Antibody substitutions against a HigA family antidote protein

One arginine stood out in the target site, projecting from a helix to meet both the heavy and the light chain of an antibody Fv. The target was a bacterial HigA family addiction module antidote protein, possibly just one domain of it. Nothing was measured in a laboratory: every structure and every outcome came from computational prediction.

Target sequence: MKDLQDMVHGRKTRPAHPGEVISDILEDLEMTQTNFAEILGVSRRTVNEIIQGRRPVTVDMAIRIGKALGNGPQLWLNLQQKVDIWDAIQAHEEDYSKVTTIAS

Starting design: VH: EVQLVQSGAEVKKPGASVKVSCKASGYDFRRSDIHWVRQAPGQGLEWIGGIIILVDRTYYRRKFQGRVTMTADTSTSTVYMELSSLRSEDTAVYYCARVFTSKGTKGNALDYWGQGTLVTVSS VL: DVQVTQSPSSLSASVGDRVTITCRSSQSVEDSQDDSVVSWYLHKPGKAPQLLIYDGSNRLSGVPDRFSGSGSGTDFTLTISSLQPEDFATYYCLQHLGSLSTFGQGTKVEIK

Computed backbone of the complex, before any changes:
């Protein structure tokens, strides 16, 4: 039976939100959130909320960010998924623990 | 040391154009935006527009749309502002300024400024 | 276009006084993603403007602690806790909304 800790790879703390990575990239590029938002075609509030970890990177945003930065959408979707799995397990651990693994 | 050095004063007639240069040094020219601000005699500061040099994208206040053009020459680290169809009310000191960036910076605050270029439109 | 109004337009003060300047902006109601921020500048005749505060409340490195910024939404405030002789100048707020920016009309701080 695979326990929930295996699904988060033994982590004790929340994985970094993709917004933290975006913030680091904007620092390296010396780019304001306003200018990045303009390049992406979204509001600065959207960019700020992603950077602050209050808004998820959707498929639409992953495509926009991936095209702007030249690294494609999959990196951003994978980062968001790691956070989503962690958050779900932390919030609903008891419910998920009731799910039984089917014997092979 | 960050420096923005502007071209010298200009005297123009109504209907003419002026092109003011702003040469940047002491930082990576392509990674910081340049904005333009003017001050007419006895008036406050007026924001004109800016250029995102990294992607060659410009933004102008509606009042100036159609009369102003901002360009960048990365080979000389120089930004140009051209204002056409000059009127007497365009008489002002024109400043270029660099957008400040730090981790988490939201807006386009202006940290380093050129010395200013007086443009006089007389008739 | 966004309009930005500073208050007061001028004031007289003495060295050591606490000075408060406010900056109010109109905002487009068509943009439900309202996210304006303000920067504050000091300007003396014959000099280029000097950045004091960015993103509403962040002091630029080298700016004295007596300068502070606060506020959100459409209302922002610059406070000088104890006015010094070098602080007599005209102060401007610059509102950043999207890629466009708008100056307030200025506040002249004069010696009483």
């Amino acid at each position: 039976m695979k326990d929930l800790q295996d699904m988060v790879h033994g982590r004790k703390t929340r994985p970094a939100h993709p917004g933290e990575v975006i913030s680091d990239i904007l620092e390296d590029l010396e780019m304001t959130q306003t200018n990045f938002a303009e390049i992406l075609g979204v509001s600065r509030r959207t960019v700020n909320e992603i950077i602050q970890g209050r808004r998820p990177v959707t498929v639409d945003m992953a495509i926009r960010i991936g095209k702007a930065l030249g690294n494609g959408p999959q990196l951003w979707l994978n980062l968001q998924q790691k956070v989503d799995i962690w958050d779900a397990i932390q919030a609903h651990e008891e419910d998920y623990s009731k799910v039984t693994t089917i014997a092979s | 040391e960050v420096q923005l050095v502007q071209s010298g004063a200009e005297v123009k007639k109504p209907g003419a154009s002026v092109k003011v240069s702003c040469k940047a040094s002491g930082y990576d020219f392509r990674r910081s935006d340049i904005h333009w601000v003017r001050q007419a005699p006895g008036q406050g500061l007026e924001w004109i527009g800016g250029i995102i040099i990294l992607v060659d994208r410009t933004y102008y206040r509606r009042k100036f749309q159609g009369r102003v053009t901002m360009t960048a020459d990365t080979s000389t680290s120089t930004v140009y502002m051209e204002l056409s169809s000059l009127r007497s009310e365009d008489t002002a000191v024109y400043y270029c300024a660099r957008v400040f960036t730090s981790k988490g910076t939201k807006g386009n605050a202006l940290d380093y400024w050129g010395q200013g270029t007086l443009v006089t439109v007389s008739s | 276009d966004v309009q930005v109004t500073q208050s007061p337009s001028s004031l007289s003060a003495s060295v050591g006084d606490r000075v408060t300047i406010t900056c109010r902006s109109s905002q487009s109601v068509e943009d439900s993603q309202d996210d304006s921020v303000v920067s504050w500048y000091l300007h003396k005749p014959g000099k280029a403007p000097q950045l004091l505060i960015y993103d509403g409340s962040n002091r630029l490195s080298g700016v004295p602690d007596r300068f502070s910024g606060s506020g959100s939404g459409t209302d922002f405030t610059l406070t000088i806790s104890s006015l010094q002789p070098e602080d007599f100048a005209t102060y401007y707020c610059l509102q950043h909304l999207g890629s466009l920016s708008t100056f307030g009309q200025g506040t002249k701080v004069e010696i009483k």

Numbering runs sequentially along each chain and follows no antibody convention. Binder residues are labelled heavy or light. The arginine was target R44, and the site also included an acidic stretch (E27, D28, E30), a polar run from loop into helix (T32 to N35), and E38, I39 and R45. Each round tested a variant of the best design so far.

Round 1. Heavy S32->R was checked in silico and looked like an upgrade. In CDR-H1, the short serine had only grazed target E30, whereas arginine formed a salt bridge with it. The longer reach and positive charge probably suited this acidic target loop. The substitution was carried forward.

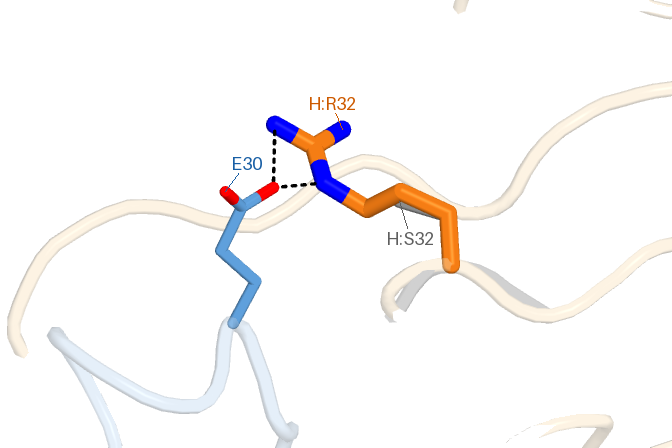
Heavy S32->R beside target E30, with the old side chain gray, the new one orange and the target's residues blue. Each close-up shows one of several predicted models, with close polar atoms joined by dashes; some don't hold up in repeat predictions, and the text doesn't count them.

Round 2. The heavy L54->I variant was predicted to bind about as tightly as the best design so far. Both isomers merely brushed target M31 from CDR-H2, so moving the side chain's branch point apparently mattered little. Heavy Y59 gained a hydrogen bond to target E38 and heavy T101 settled against target M31, without evident benefit. Leucine stayed.

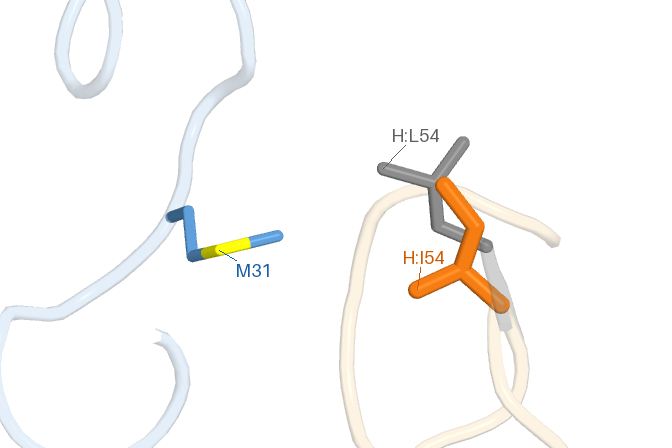
Heavy L54->I beside target M31.

Round 3. As a result of heavy N108->Y, predicted affinity decreased sharply. This CDR-H3 asparagine had hydrogen-bonded to target T32 and N35 while resting against T34. A bulky ring probably could not stand in for the compact amide, but the variant could not be placed reliably on the target, so its contacts were unknown. Asparagine was retained.

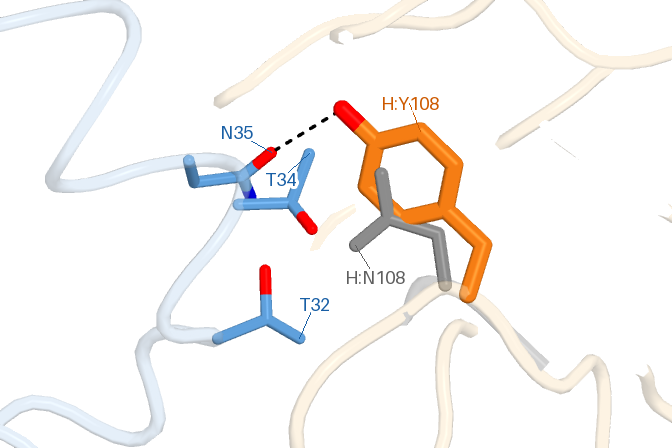
Heavy N108->Y with target T32, T34 and N35.

Round 4. Consider light Q33->M, which tended to leave modelled binding alone. Glutamine and methionine each made only glancing contact with target R45 from CDR-L1. The polar amide apparently had little to lose at this edge of the interface, and the hydrophobic replacement little to gain. The substitution was not kept.

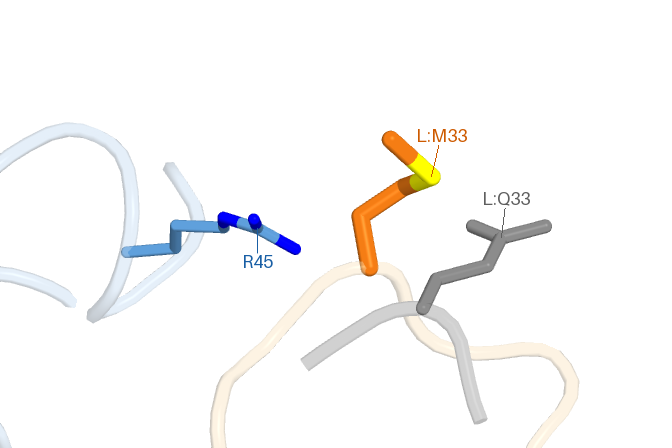
Light Q33->M beside target R45.

Round 5. When it came to light Q33->R with light S36->G, predicted binding stayed about where it was. In CDR-L1, the new arginine skimmed target S43 as well as R45, while glycine gave up serine's faint contact with target R44. Light D34 came to rest against that same R44. Both edited positions seemed peripheral, and neither substitution was carried forward.

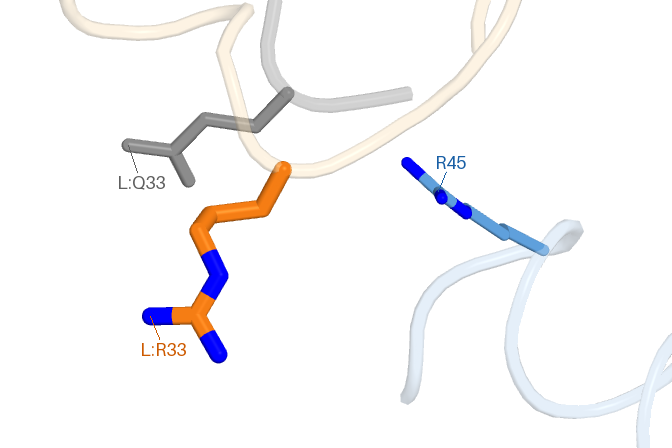
Light Q33->R beside target R45.

Round 6. Checked computationally, heavy R57->S looked like a downgrade. The CDR-H2 arginine had donated a hydrogen bond to the backbone of target E38, while serine made no lasting contact, presumably being too short to span the gap. New packing between heavy T101 and target M31 did not make up the difference, and arginine stayed.

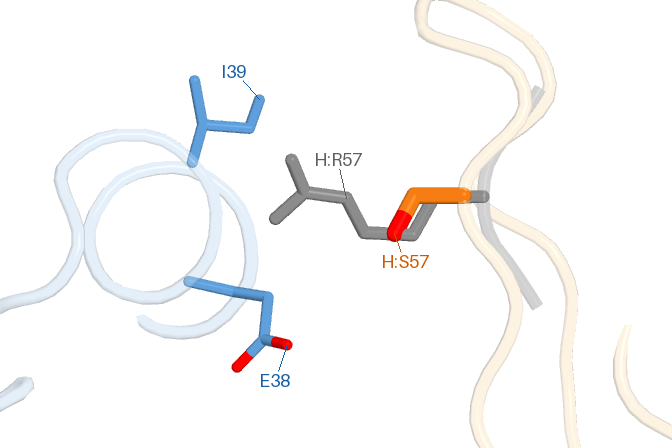
Heavy R57->S with target E38 and I39.

Round 7. The heavy G104->L variant was predicted to bind less tightly than the best design so far. Glycine in CDR-H3 had lightly touched target Q33. Leucine also reached target S23 and I51, but only faintly, and heavy N108 lost its packing against target T34. The added bulk may have shifted the loop, and the variant was set aside.

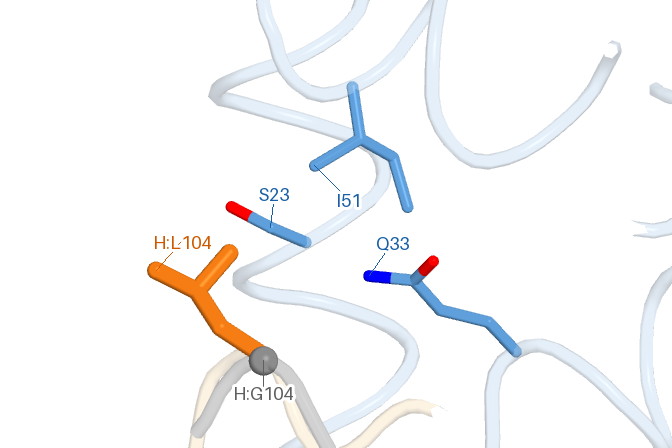
Heavy G104->L with target S23, Q33 and I51.

Round 8. As a result of heavy G104->K, computed affinity decreased. Lysine brushed target S23, Q33 and Q52 without gripping any of them. Since a hydrophobic and a charged side chain had both done worse, the loop probably depended on glycine's small size or its access to unusual backbone angles. Glycine was retained.

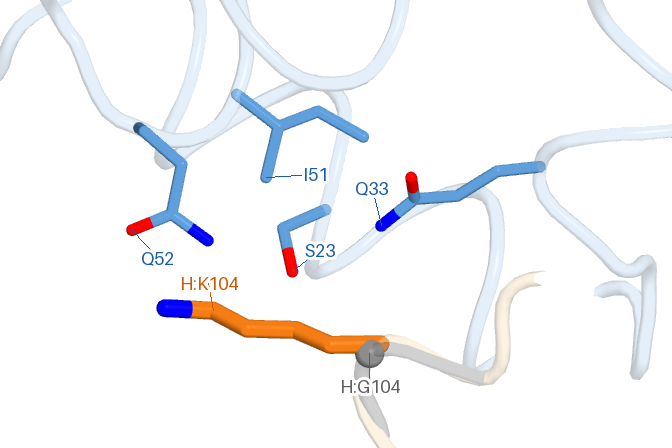
Heavy G104->K with target S23, Q33, I51 and Q52.

Round 9. Consider heavy R31->K with light H96->T, a pair that improved predicted binding. In CDR-H1, lysine kept arginine's hydrogen bond to the target D28 backbone and its packing against E30, and added a salt bridge to E30. In CDR-L3, threonine just reached target T34, where histidine had made no consistent contact. Heavy K106 also gained packing against target Q33, as did light D34 and V37 against target R44. Neither substitution was tested alone, so the credit could not be divided. Both were carried forward.

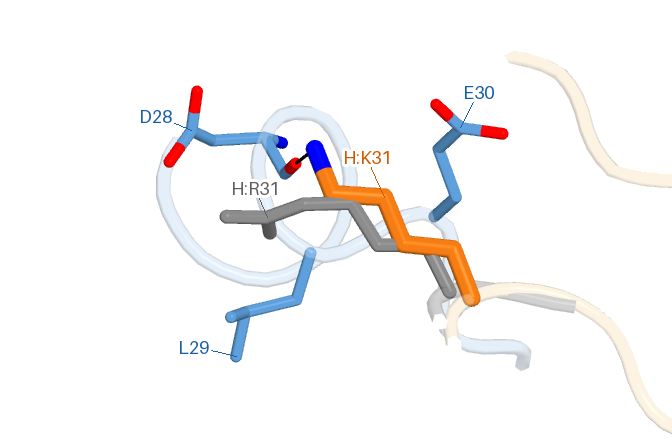
Heavy R31->K with target D28, L29 and E30.

Round 10. When it came to heavy D33->T, modelled binding got better. Both side chains hydrogen-bonded to target N35 from CDR-H1, so that contact did not explain the gain. Elsewhere, hydrogen bonds appeared from heavy Y59 to target N35 and from light S99 to target E38, while heavy K31 lost its salt bridge to target E30. Shedding a negative charge against a partly acidic surface may have helped. Threonine joined the best design so far.

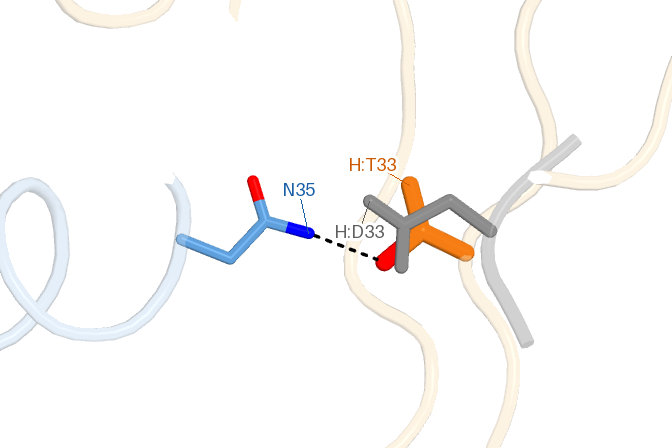
Heavy D33->T beside target N35.

Round 11. Light D34->G was checked in silico and looked like a major downgrade. This CDR-L1 aspartate had lain against target S43 and R44, hydrogen-bonded to the backbone of R44 and R45, and bonded to R45 through its own backbone. Glycine held none of these contacts, suggesting that the aspartate anchored the light chain on this basic patch. Aspartate stayed.

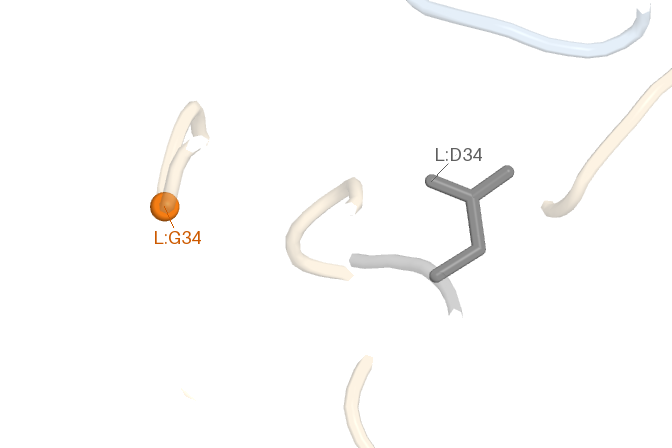
Light D34->G, with the old binder laid onto the new pose and no target residue near enough to draw.

Round 12. The heavy R32->E variant was expected to bind less tightly than the best design so far. The salt bridge from CDR-H1 to target E30 gave way to two negative charges close together. Arginine had now outranked both serine and glutamate, which pointed to charge complementarity at this position, and it was retained.

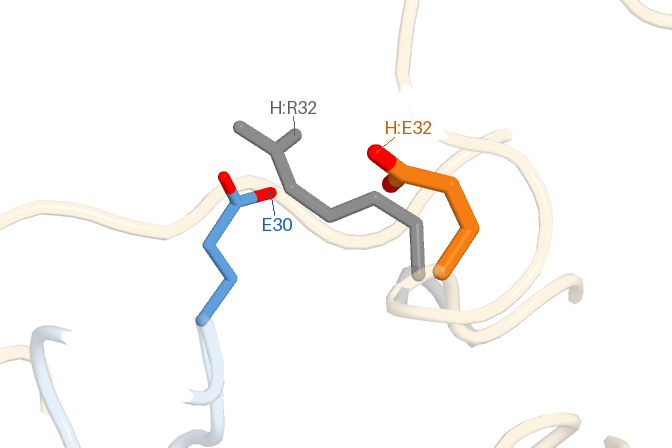
Heavy R32->E beside target E30.

Round 13. As a result of heavy K106->E with heavy N108->I, both in CDR-H3, predicted affinity decreased. Glutamate replaced a like-charge approach to target R44 with a salt bridge and hydrogen-bonded to target N48. It kept the backbone bonds to target T34 but lost the one to Q33. Isoleucine still leaned on target T34, without asparagine's hydrogen bonds to T32 and N35. The lost bonds may have outweighed the better charge pairing, though neither substitution was isolated. Both were dropped.

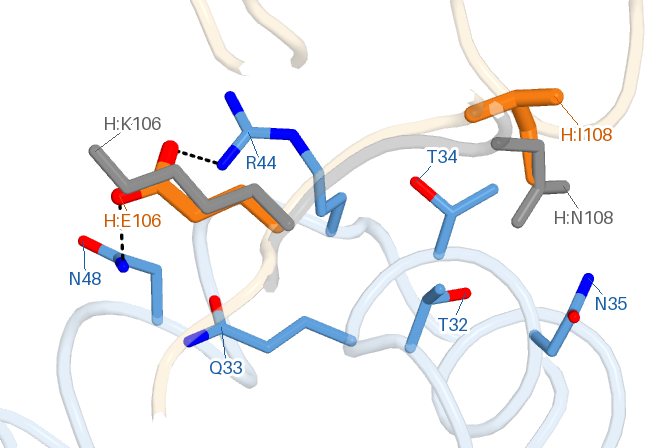
Heavy K106->E and heavy N108->I with target T32, Q33, T34, N35, R44 and N48.

Round 14. Consider heavy G107->V, which worsened modelled binding. The CDR-H3 glycine had sat lightly beside target T32 and T34, whereas valine pressed against target R44. Heavy T105 gained packing with target T32, but light D34 lost its packing with target S43 and R44 and its bond to the R44 backbone. Valine may have crowded the light chain's foothold, and it was not kept.

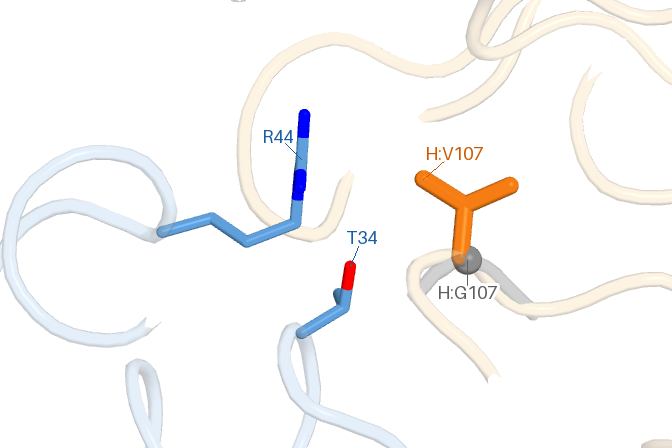
Heavy G107->V with target T34 and R44.

Round 15. When it came to heavy Y59->W with light D35->E, predicted binding got worse. In CDR-H2, tyrosine had hydrogen-bonded to target N35 and rested on E38, while tryptophan only grazed N35. Light S99 also lost its packing against target E38. In CDR-L1, glutamate kept aspartate's salt bridge to target R45 and added contacts, including a bridge to R44. The losses around the tyrosine plausibly dominated, but the paired test could not establish that. Neither substitution was kept.

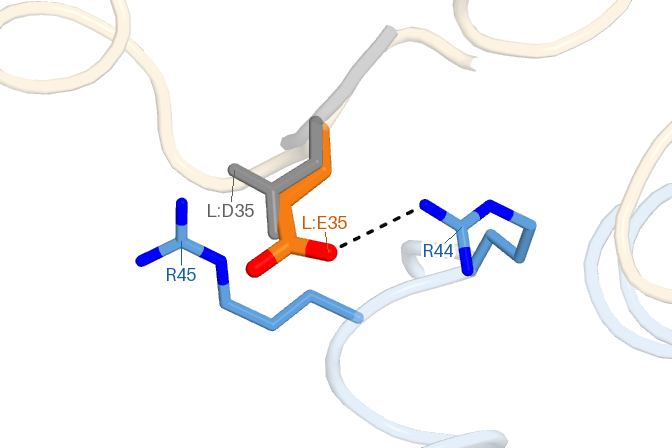
Light D35->E with target R44 and R45.

Round 16. Checked together computationally, light D35->W and light V37->W looked like a downgrade. The first CDR-L1 tryptophan traded a salt bridge with target R45 for a backbone hydrogen bond to R44, and the second only skimmed R44, where valine had fitted against it. The light T96 backbone gained a bond to target R44, but packing was lost between heavy K106 and target R44 and between light D34 and target S43. Lost charge, added bulk or both could have been responsible. The pair was set aside.

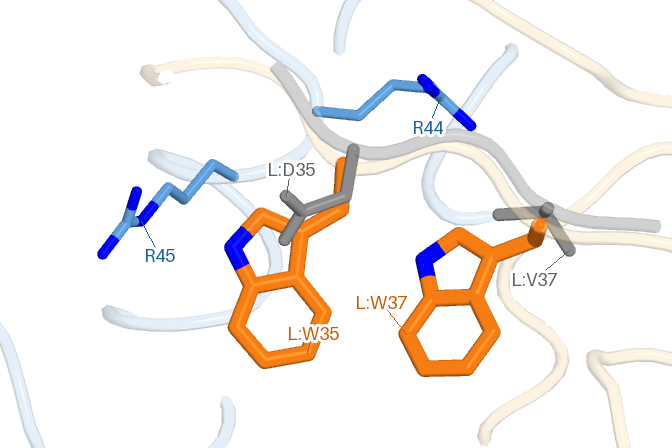
Light D35->W and light V37->W with target R44 and R45.

Round 17. The heavy T105->H variant was predicted to bind far less tightly than the best design so far. Threonine in CDR-H3 had shared a main-chain hydrogen bond with target Q33. Histidine merely brushed target T32 and Q33, and light V37 lost its packing against target R44. A side chain can influence where its backbone lies, so the branched threonine probably helped hold the loop in register. It was retained.

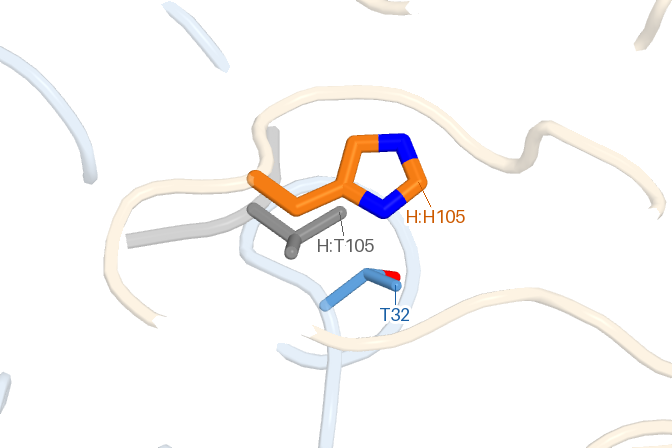
Heavy T105->H beside target T32.

The best design overall was the variant from round 10, carrying heavy R31->K, heavy S32->R, heavy D33->T and light H96->T. It ranked far above the start in predicted binding, and its interface was modelled with confidence.

Final design: VH: EVQLVQSGAEVKKPGASVKVSCKASGYDFRKRTIHWVRQAPGQGLEWIGGIIILVDRTYYRRKFQGRVTMTADTSTSTVYMELSSLRSEDTAVYYCARVFTSKGTKGNALDYWGQGTLVTVSS VL: DVQVTQSPSSLSASVGDRVTITCRSSQSVEDSQDDSVVSWYLHKPGKAPQLLIYDGSNRLSGVPDRFSGSGSGTDFTLTISSLQPEDFATYYCLQTLGSLSTFGQGTKVEIK

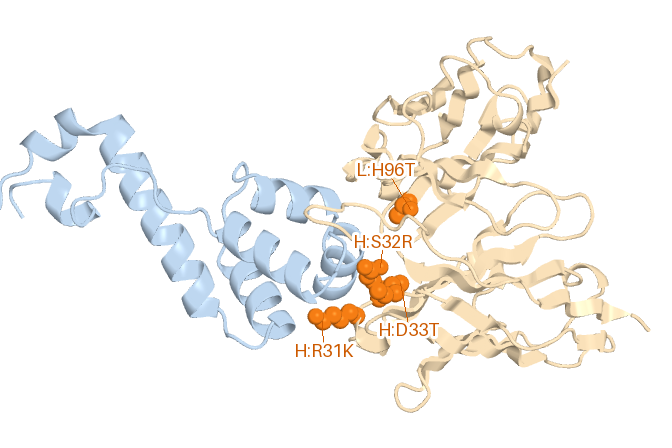
The whole final complex, with the target pale blue, the binder pale orange and the side chains that differ from the start as orange spheres.

Along target T32 to N35, the predictions favored a closely fitted CDR-H3, with backbone hydrogen bonds from heavy T105 and K106, a compact amide at heavy N108, and glycines at heavy 104 and 107. The neutral hydroxyl-bearing residues heavy T33 and Y59 supplied further bonds to target N35.

On either side, they favored complementary charge. Heavy K31 and R32 met the acidic stretch at target D28 and E30, and the long heavy R57 reached target E38. Light D34 and D35 met target R44 and R45, with the small hydrophobic light V37 alongside. Heavy 54 and light 33 and 36 tolerated the substitutions tried but offered no gain.

The predictions argued against an acid facing target E30, against shortening heavy R57 or light D34, and against adding bulk at heavy 104, 105, 107 or 108. Tryptophans at the interface also fared worse, though only paired substitutions tested them. Overall, the computed preference was for compact residues that preserved the central hydrogen bonds, flanked by charges opposite to the target's own.